# Mutating a nanobody against a Roadblock/LC7 protein

The target is a bacterial Roadblock/LC7 domain-containing protein.

Target sequence: MFQYVLANLLANNDQALGALFLDGSGETVDLACSDFSPYEMRVIGAYLGIYLRQLEKVLANNDLGEPRMIHIEKNAIHIYVVPLPEGYHLAMVQRHPALVGRARATLNDAVEQLKRELFVD

Starting nanobody, numbered sequentially: QVQLQESGGGLVQPGGSLRLSCAASGRTVSTKSMSWFRQAPGKEREFVATAYGSGGGAFYADSVQGRFTVSRDNAKNTVYLQMNSLKPEDTAVYYCAIPRARRGRPLEFYWGQGTQVTVSS

A model of the two together, with the target as the first chain:
């Protein structure tokens, strides 16, 4: 359903391994793969769903605003997570070396498109 | 709320054409995705096509790529599904849908009532 947005995100980011769109319950709505398999991306999505729920609890205890992006840098990969309204999230997994600035910019563009398509009244 | 009304279904021979319409009323939906799904007897509802509300264009399921075309008329709050080269396996009730995203819940949709398409000799 939202494959066009995910595919465009991957096409604009060298070394991208896949992208995930998570709904308000933390379940995978859609995914796109390049080098990772659908199974690998679903496993990452499941872990992200759990992690994001725990992060929400931690961040709810302060008055410092809402998270705008989560960037996890592992030895071989980056994981980016950008929140959307209603507890939805967009995530991308990318191999080193990466143009992190481009990844962040294109993720924000994808988020703005998803906001228009899903959440505007 | 949003109300969706499908029309244009009917009986057609294999190789024939039909055009379905989905008129939306209630809130303005010009920026939101409007999608077609179908459900054959005894099967799960499956995605057919999306007309994006912004300049994102359209997206099609593999089974209909090249045969079906979506378009929209935002002034009339209406989306169309042009179905060409129809096959018996296209026989289904066709539903129009608009996404409904809510915190803590899976992605849901506002659904129309459906229109029957039957392709048979």
């Amino acid at each position: 359903m939202f494959q066009y947005v995910l595919a465009n995100l991957l096409a604009n980011n060298d070394q991208a391994l896949g992208a995930l769109f998570l709904d308000g319950s933390g379940e995978t709505v859609d995914l796109a793969c390049s080098d990772f398999s659908p199974y690998e991306m679903r496993v990452i999505g499941a872990y992200l769903g759990i992690y994001l729920r725990q992060l929400e609890k931690v961040l709810a205890n302060n008055d410092l605003g809402e998270p705008r992006m989560i960037h996890i840098e592992k030895n071989a990969i980056h994981i980016y997570v950008v929140p959307l309204p209603e507890g939805y999230h967009l995530a991308m997994v990318q191999r080193h070396p990466a143009l992190v600035g481009r990844a962040r910019a294109t993720l924000n563009d994808a988020v703005e498109q998803l906001k228009r398509e899903l959440f505007v009244d | 709320q949003v109300q969706l009304q499908e029309s244009g279904g009917g009986l057609v021979q294999p190789g024939g054409s039909l055009r379905l319409s989905c008129a939306a009323s209630g809130r303005t939906v010009s920026t939101k995705s409007m999608s077609w799904f179908r459900q054959a007897p005894g099967k799960e509802r499956e995605f057919v096509a999306t007309a994006y509300g912004s300049g994102g264009g359209a997206f099609y399921a593999d089974s209909v790529q090249g045969r079906f075309t979506v378009s929209r008329d935002n002034a009339k709050n209406t989306v169309y599904l042009q179905m060409n080269s129809l096959k018996p396996e296209d026989t289904a009730v066709y539903y129009c849908a608009i996404p409904r995203a809510r915190r803590g819940r899976p992605l849901e949709f506002y659904w129309g009532q459906g229109t029957q398409v039957t392709v048979s000799s």

All structures and outcomes here are computed predictions, not measurements.

## Round 1: asparagine in place of Tyr52, tyrosine in place of Gly53

In CDR2, Tyr52 hydrogen-bonds to the backbone of target Met1 and rests against target Tyr4 and Glu117, while Gly53's backbone bonds to that glutamate. The pair is predicted to be harmless, and the starting design remains the template. Asn52 keeps the packing but both bonds disappear, suggesting neither is essential.

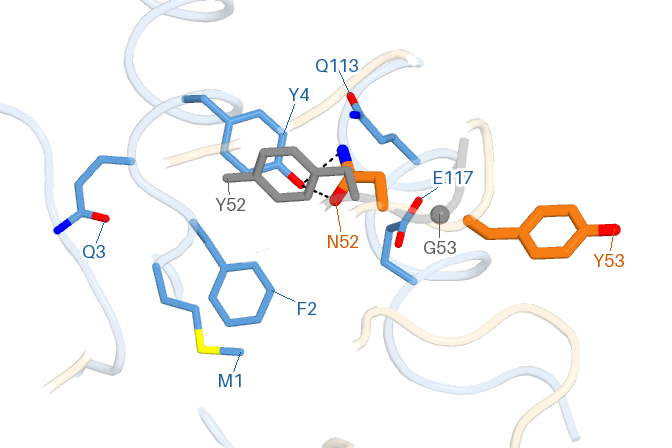
Asn52 and Tyr53 (orange, originals gray) with target Met1, Tyr4 and Glu117 (blue). These views use one predicted model apiece and draw its polar contacts as dashes; some don't hold up in repeat predictions, and the text doesn't count them.

## Round 2: lysine in place of Leu107

This CDR3 leucine nestles against target Phe2, Val29 and Tyr88, its backbone bonding to target Asp23. Lysine is predicted to destabilize the complex severely and is dropped. No reliable pose emerges, probably because a charge suits this greasy patch poorly.

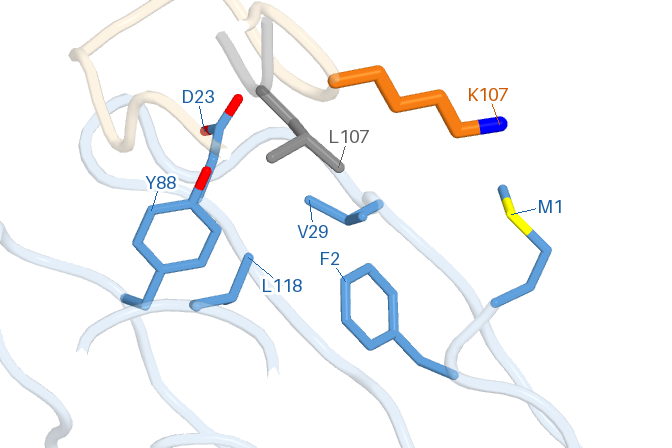
Lysine at 107, with target Phe2, Val29 and Tyr88.

## Round 3: alanine in place of Gly53

Gly53 reaches target Glu117 through its backbone. Alanine is predicted to be neutral, leaving the template unchanged. The hydrogen bond survives, so a methyl group apparently fits.

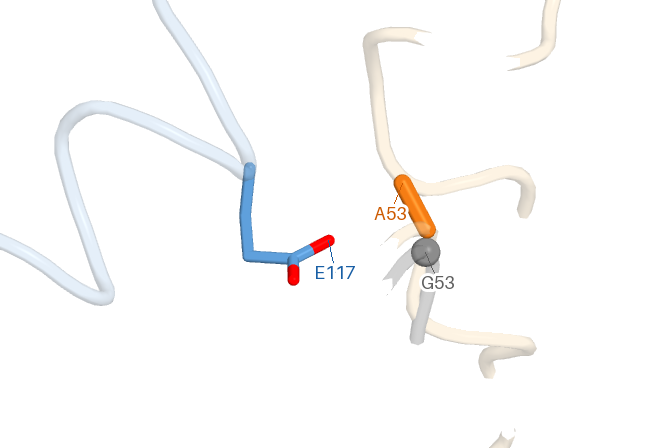
Alanine at 53, with target Glu117.

## Round 4: phenylalanine in place of Tyr52, aspartate in place of Phe109

Both original residues engage target Met1, Tyr52 by hydrogen bond and CDR3's Phe109 by packing. By the model, this variant is less likely to bind, and it is discarded. Its pose is uncertain. Putting a charge beside the methionine may be costly, but that mutation is not tested alone.

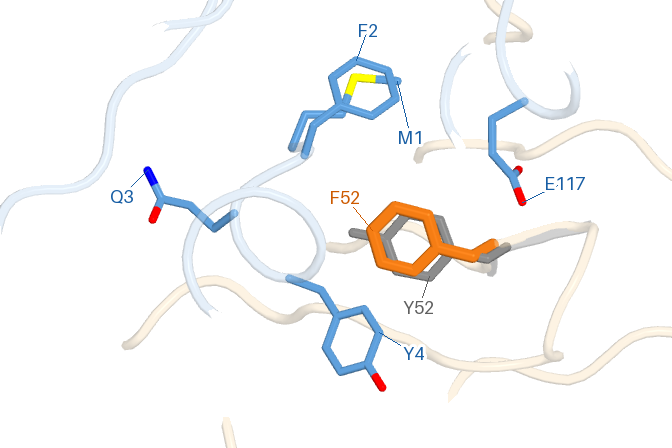
Phenylalanine at 52, overlaid on the template's pose, with target Met1, Tyr4 and Glu117.

## Round 5: proline in place of Arg105

In CDR3, Arg105 pairs its backbone with those of target Gly24 and Ser25. Proline is predicted to be very harmful and is rejected. The nanobody cannot be placed confidently. Proline lacks an amide hydrogen and restricts the backbone, either of which could spoil the pairing.

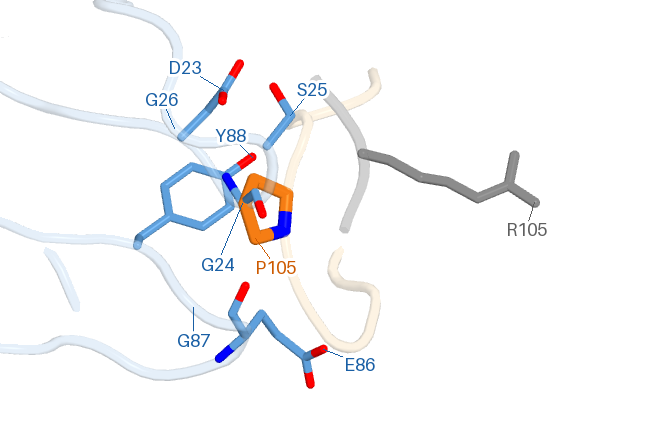
Proline at 105, overlaid on the template's pose, with target Gly24 and Ser25.

## Round 6: glutamate in place of Ser33, arginine in place of Thr50

CDR1's Ser33 bonds through its backbone to target Glu117, and CDR2's Thr50 grazes target Met1. Together the mutations are predicted to destabilize the complex, so neither stays. There is no dependable pose, though two long, charged side chains might crowd the target's N-terminus.

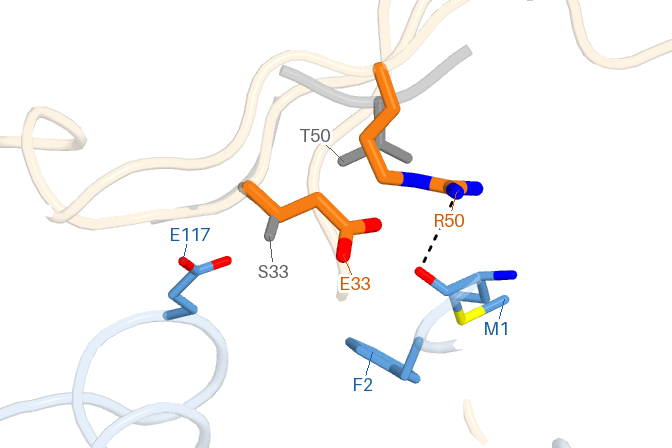
Glutamate at 33 and arginine at 50, with target Met1, Phe2 and Glu117.

## Round 7: methionine in place of Ser33

Ser33, with its backbone bonds to target Glu117, now changes alone. Methionine is predicted to be helpful and joins the template. It retains those bonds and adds packing against target Met1, Phe2 and Glu117. The flexible, nonpolar chain probably fills space that serine leaves empty.

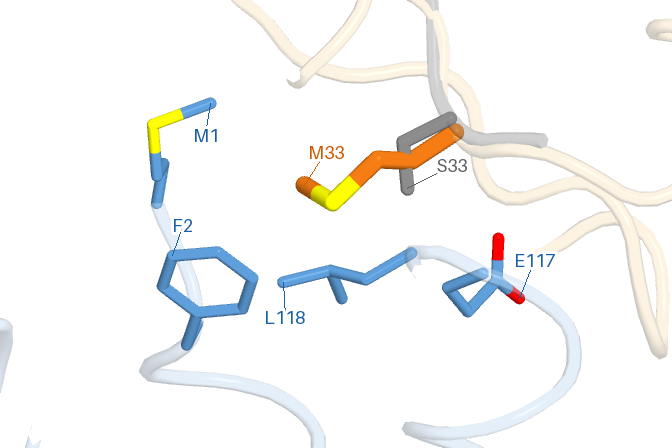
Methionine at 33, with target Met1, Phe2, Glu117 and Leu118.

## Round 8: glycine in place of Arg105

Arg105 still makes backbone bonds to target Gly24 and Ser25. Glycine is predicted to be harmful, so arginine stays. Only its bond to target Gly24 persists, while binder Gly104 releases that same residue and binder Leu107 loses target Asp23 and Val29. Extra flexibility may unsettle the loop.

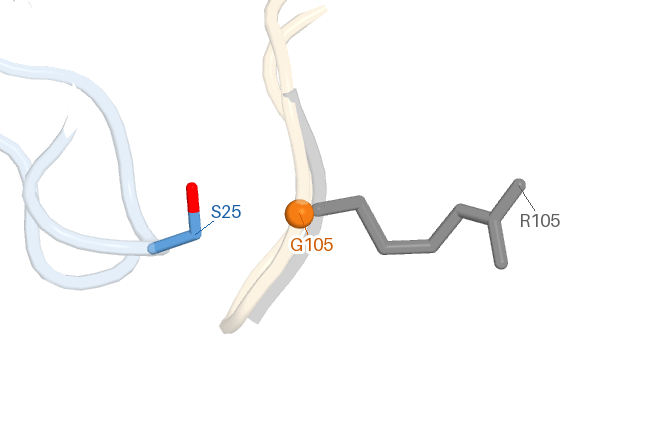
Glycine at 105, with target Ser25.

## Round 9: proline in place of Arg102

CDR3's Arg102 only brushes target Gly24, Glu86 and Tyr88. Proline is predicted to be harmless but is not adopted. Neighboring residues give up backbone bonds to target Gly24 and Ser25, while binder Arg103 gains a salt bridge to target Glu86 and binder Ala101 reaches target Leu118. The changes may roughly cancel.

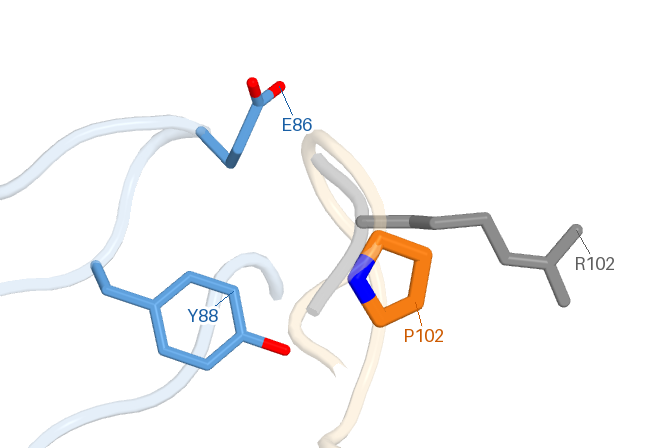
Proline at 102, with target Glu86 and Tyr88.

## Round 10: glycine in place of Arg102

The same lightly touching arginine now loses its side chain. The model finds binding less likely, and the template stands. Glycine skims the same target residues, so contacts do not explain the result.

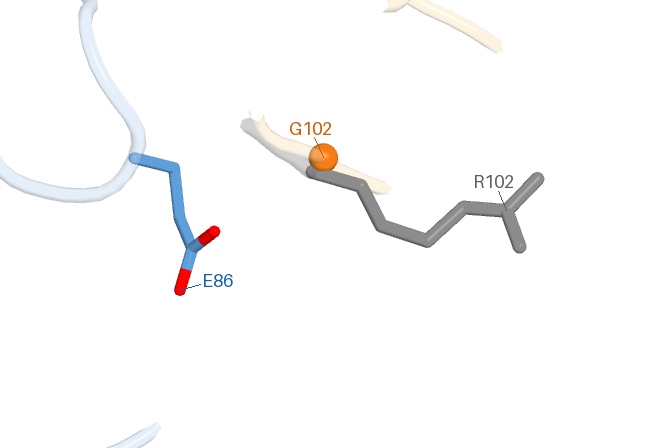
Glycine at 102, with target Glu86.

## Round 11: leucine in place of both Ser54 and Pro99

CDR2's Ser54 hydrogen-bonds to target Glu117 through backbone and side chain, and CDR3's Pro99 leans on target Leu118. The pair is predicted to be strongly destabilizing and is dropped. No trustworthy pose results. The missing hydroxyl, a reshaped CDR3, or both could be responsible.

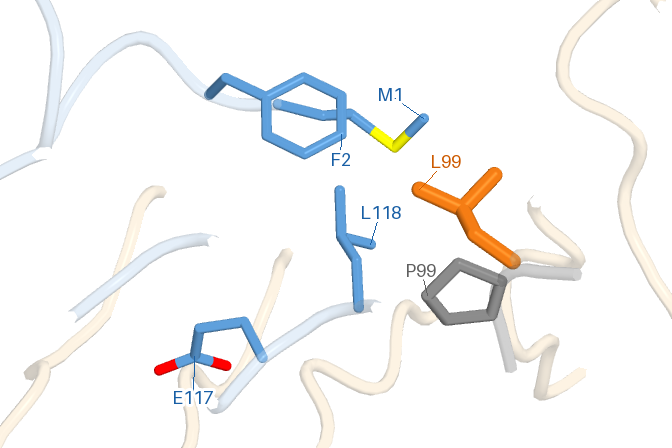
Leucine at 99, with target Met1, Phe2 and Leu118.

## Round 12: asparagine in place of Gly104

This CDR3 glycine shares a backbone hydrogen bond with target Gly24. Predicted binding is about the same with asparagine, so the template holds. The bond remains, suggesting it does not require glycine.

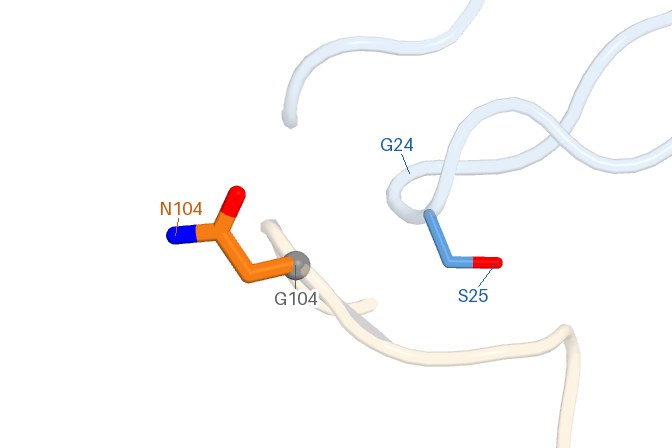
Asparagine at 104, with target Gly24 and Ser25.

## Round 13: histidine in place of Arg102

Arg102 makes only glancing contact with target Gly24, Glu86 and Tyr88. Histidine is predicted to be harmful and is not kept. Local contacts look alike, but elsewhere binder Leu107 loses target Val29, and CDR1 trades packing on target Glu117 for polar contacts with the target's C-terminus. Since proline is tolerated and glycine is not, this position may act through loop shape.

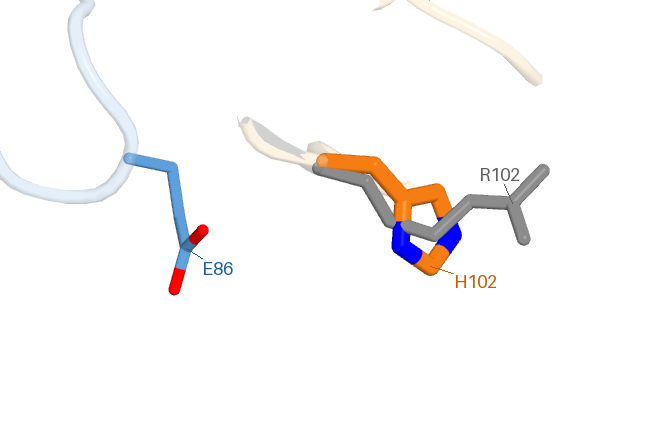
Histidine at 102, with target Glu86.

## Round 14: glycine in place of Tyr52, tyrosine in place of Arg100

Tyr52 contacts target Met1, Tyr4 and Glu117, whereas CDR3's Arg100 has no consistent target partner. The combination is predicted to stabilize the complex greatly and becomes the template.

Both new residues make little contact: Gly52 with target Tyr4 and Glu117, Tyr100 with target Leu118. However, binder Thr50 now bonds to target Met1's backbone, binder Met33 reaches target Tyr4, and binder Lys32 bonds to target Val120's backbone. Some backbone bonds to target Gly24, Ser25 and Glu117 are lost. Removing the ring at 52 may let its neighbors settle closer, but neither mutation can be credited alone.

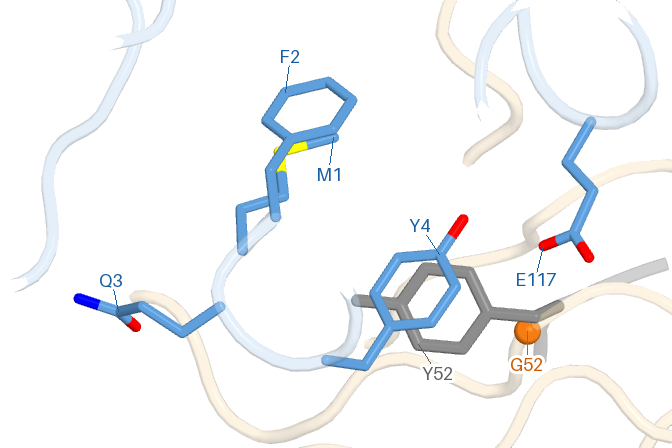
Glycine at 52, with target Met1, Tyr4 and Glu117.

## Round 15: serine in place of Gly56, tyrosine in place of Pro99

The backbone of CDR2's Gly56 bonds to target Gln113, and Pro99 sits against target Met1 and Leu118. This variant is less likely to bind, by the model, and is set aside. Ser56 contacts target Tyr4 and Glu117 instead, and Tyr99 swaps target Leu118 for Phe2. CDR1's contacts also rearrange, perhaps because added bulk shifts the nanobody.

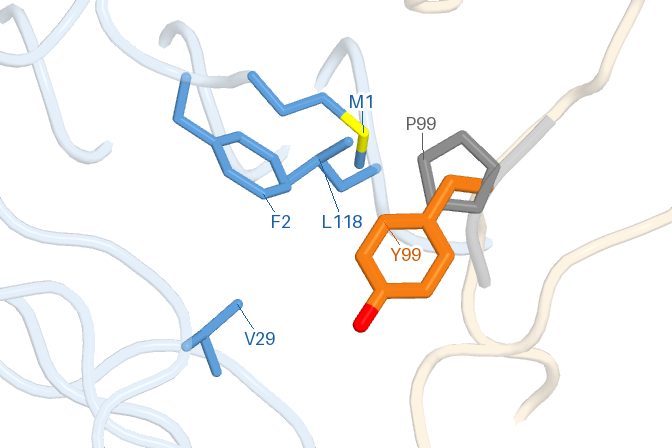
Tyrosine at 99, with target Met1, Phe2 and Leu118.

## Round 16: leucine in place of both Thr50 and Arg103

Thr50 bonds to target Met1's backbone and touches target Tyr4, while CDR3's Arg103 lies against target Glu86 and bonds to it through the backbone. The pair is predicted to be very harmful and is rejected. Leu103 preserves its contacts, but Leu50 offers only packing. Binder Phe37 also loses target Met1, and binder Gly56 loses target Gln113. The missing threonine hydroxyl is a plausible cause, although arginine's charge could matter too.

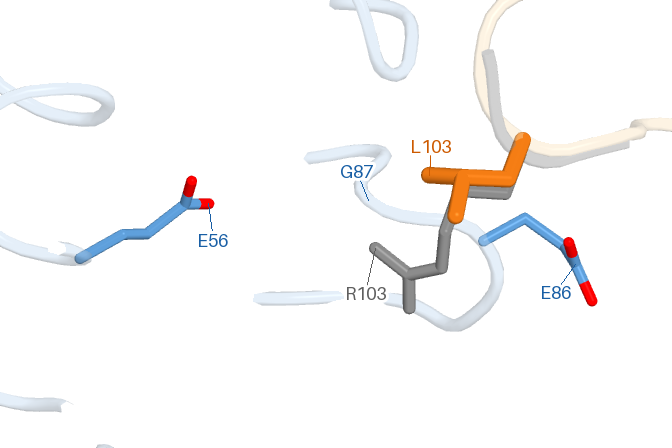
Leucine at 103, with target Glu56, Glu86 and Gly87.

## What this target wants

The best design carries methionine in place of Ser33, glycine in place of Tyr52 and tyrosine in place of Arg100. By the model, it is far more likely to bind than the start, and its interface is confidently predicted.

Final sequence: QVQLQESGGGLVQPGGSLRLSCAASGRTVSTKMMSWFRQAPGKEREFVATAGGSGGGAFYADSVQGRFTVSRDNAKNTVYLQMNSLKPEDTAVYYCAIPYARRGRPLEFYWGQGTQVTVSS

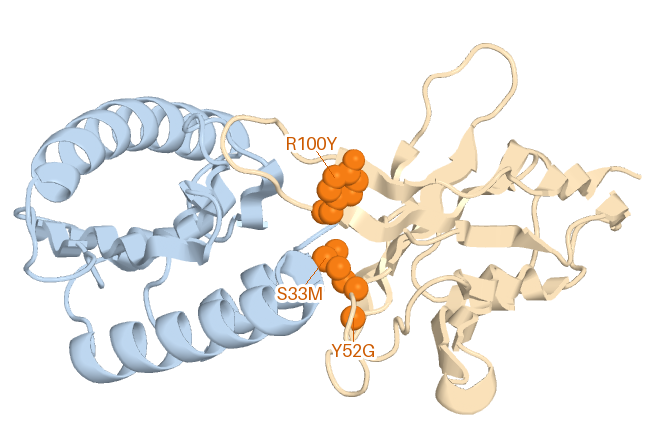
The final complex, with the target pale blue, the nanobody pale orange and the mutated side chains as orange spheres.

The predictions favor nonpolar cover for the target's N-terminus. Binder Met33, Pro99, Phe109 and framework Phe37 and Phe47 surround target Met1, while binder Leu107 meets target Phe2. Met33, the only gain isolated to one mutation, also spans target Tyr4, Glu117 and Leu118.

Around this core, they favor a hydrogen-bonding side chain at binder position 50, and glycine at 52 together with tyrosine at 100. Binder Gly53, Gly56 and Arg103 supply backbone bonds to target Glu117, Gln113 and Glu86, respectively. The binder's basic Arg27 and Lys32 hold the target's C-terminus.

They disfavor lysine at binder position 107, proline or glycine at 105, and glycine or histidine at 102. Charges at 33, 50 or 109, leucine at 50, 54 or 103, and larger residues at 56 or 99 also look risky, though that evidence comes only from paired mutations.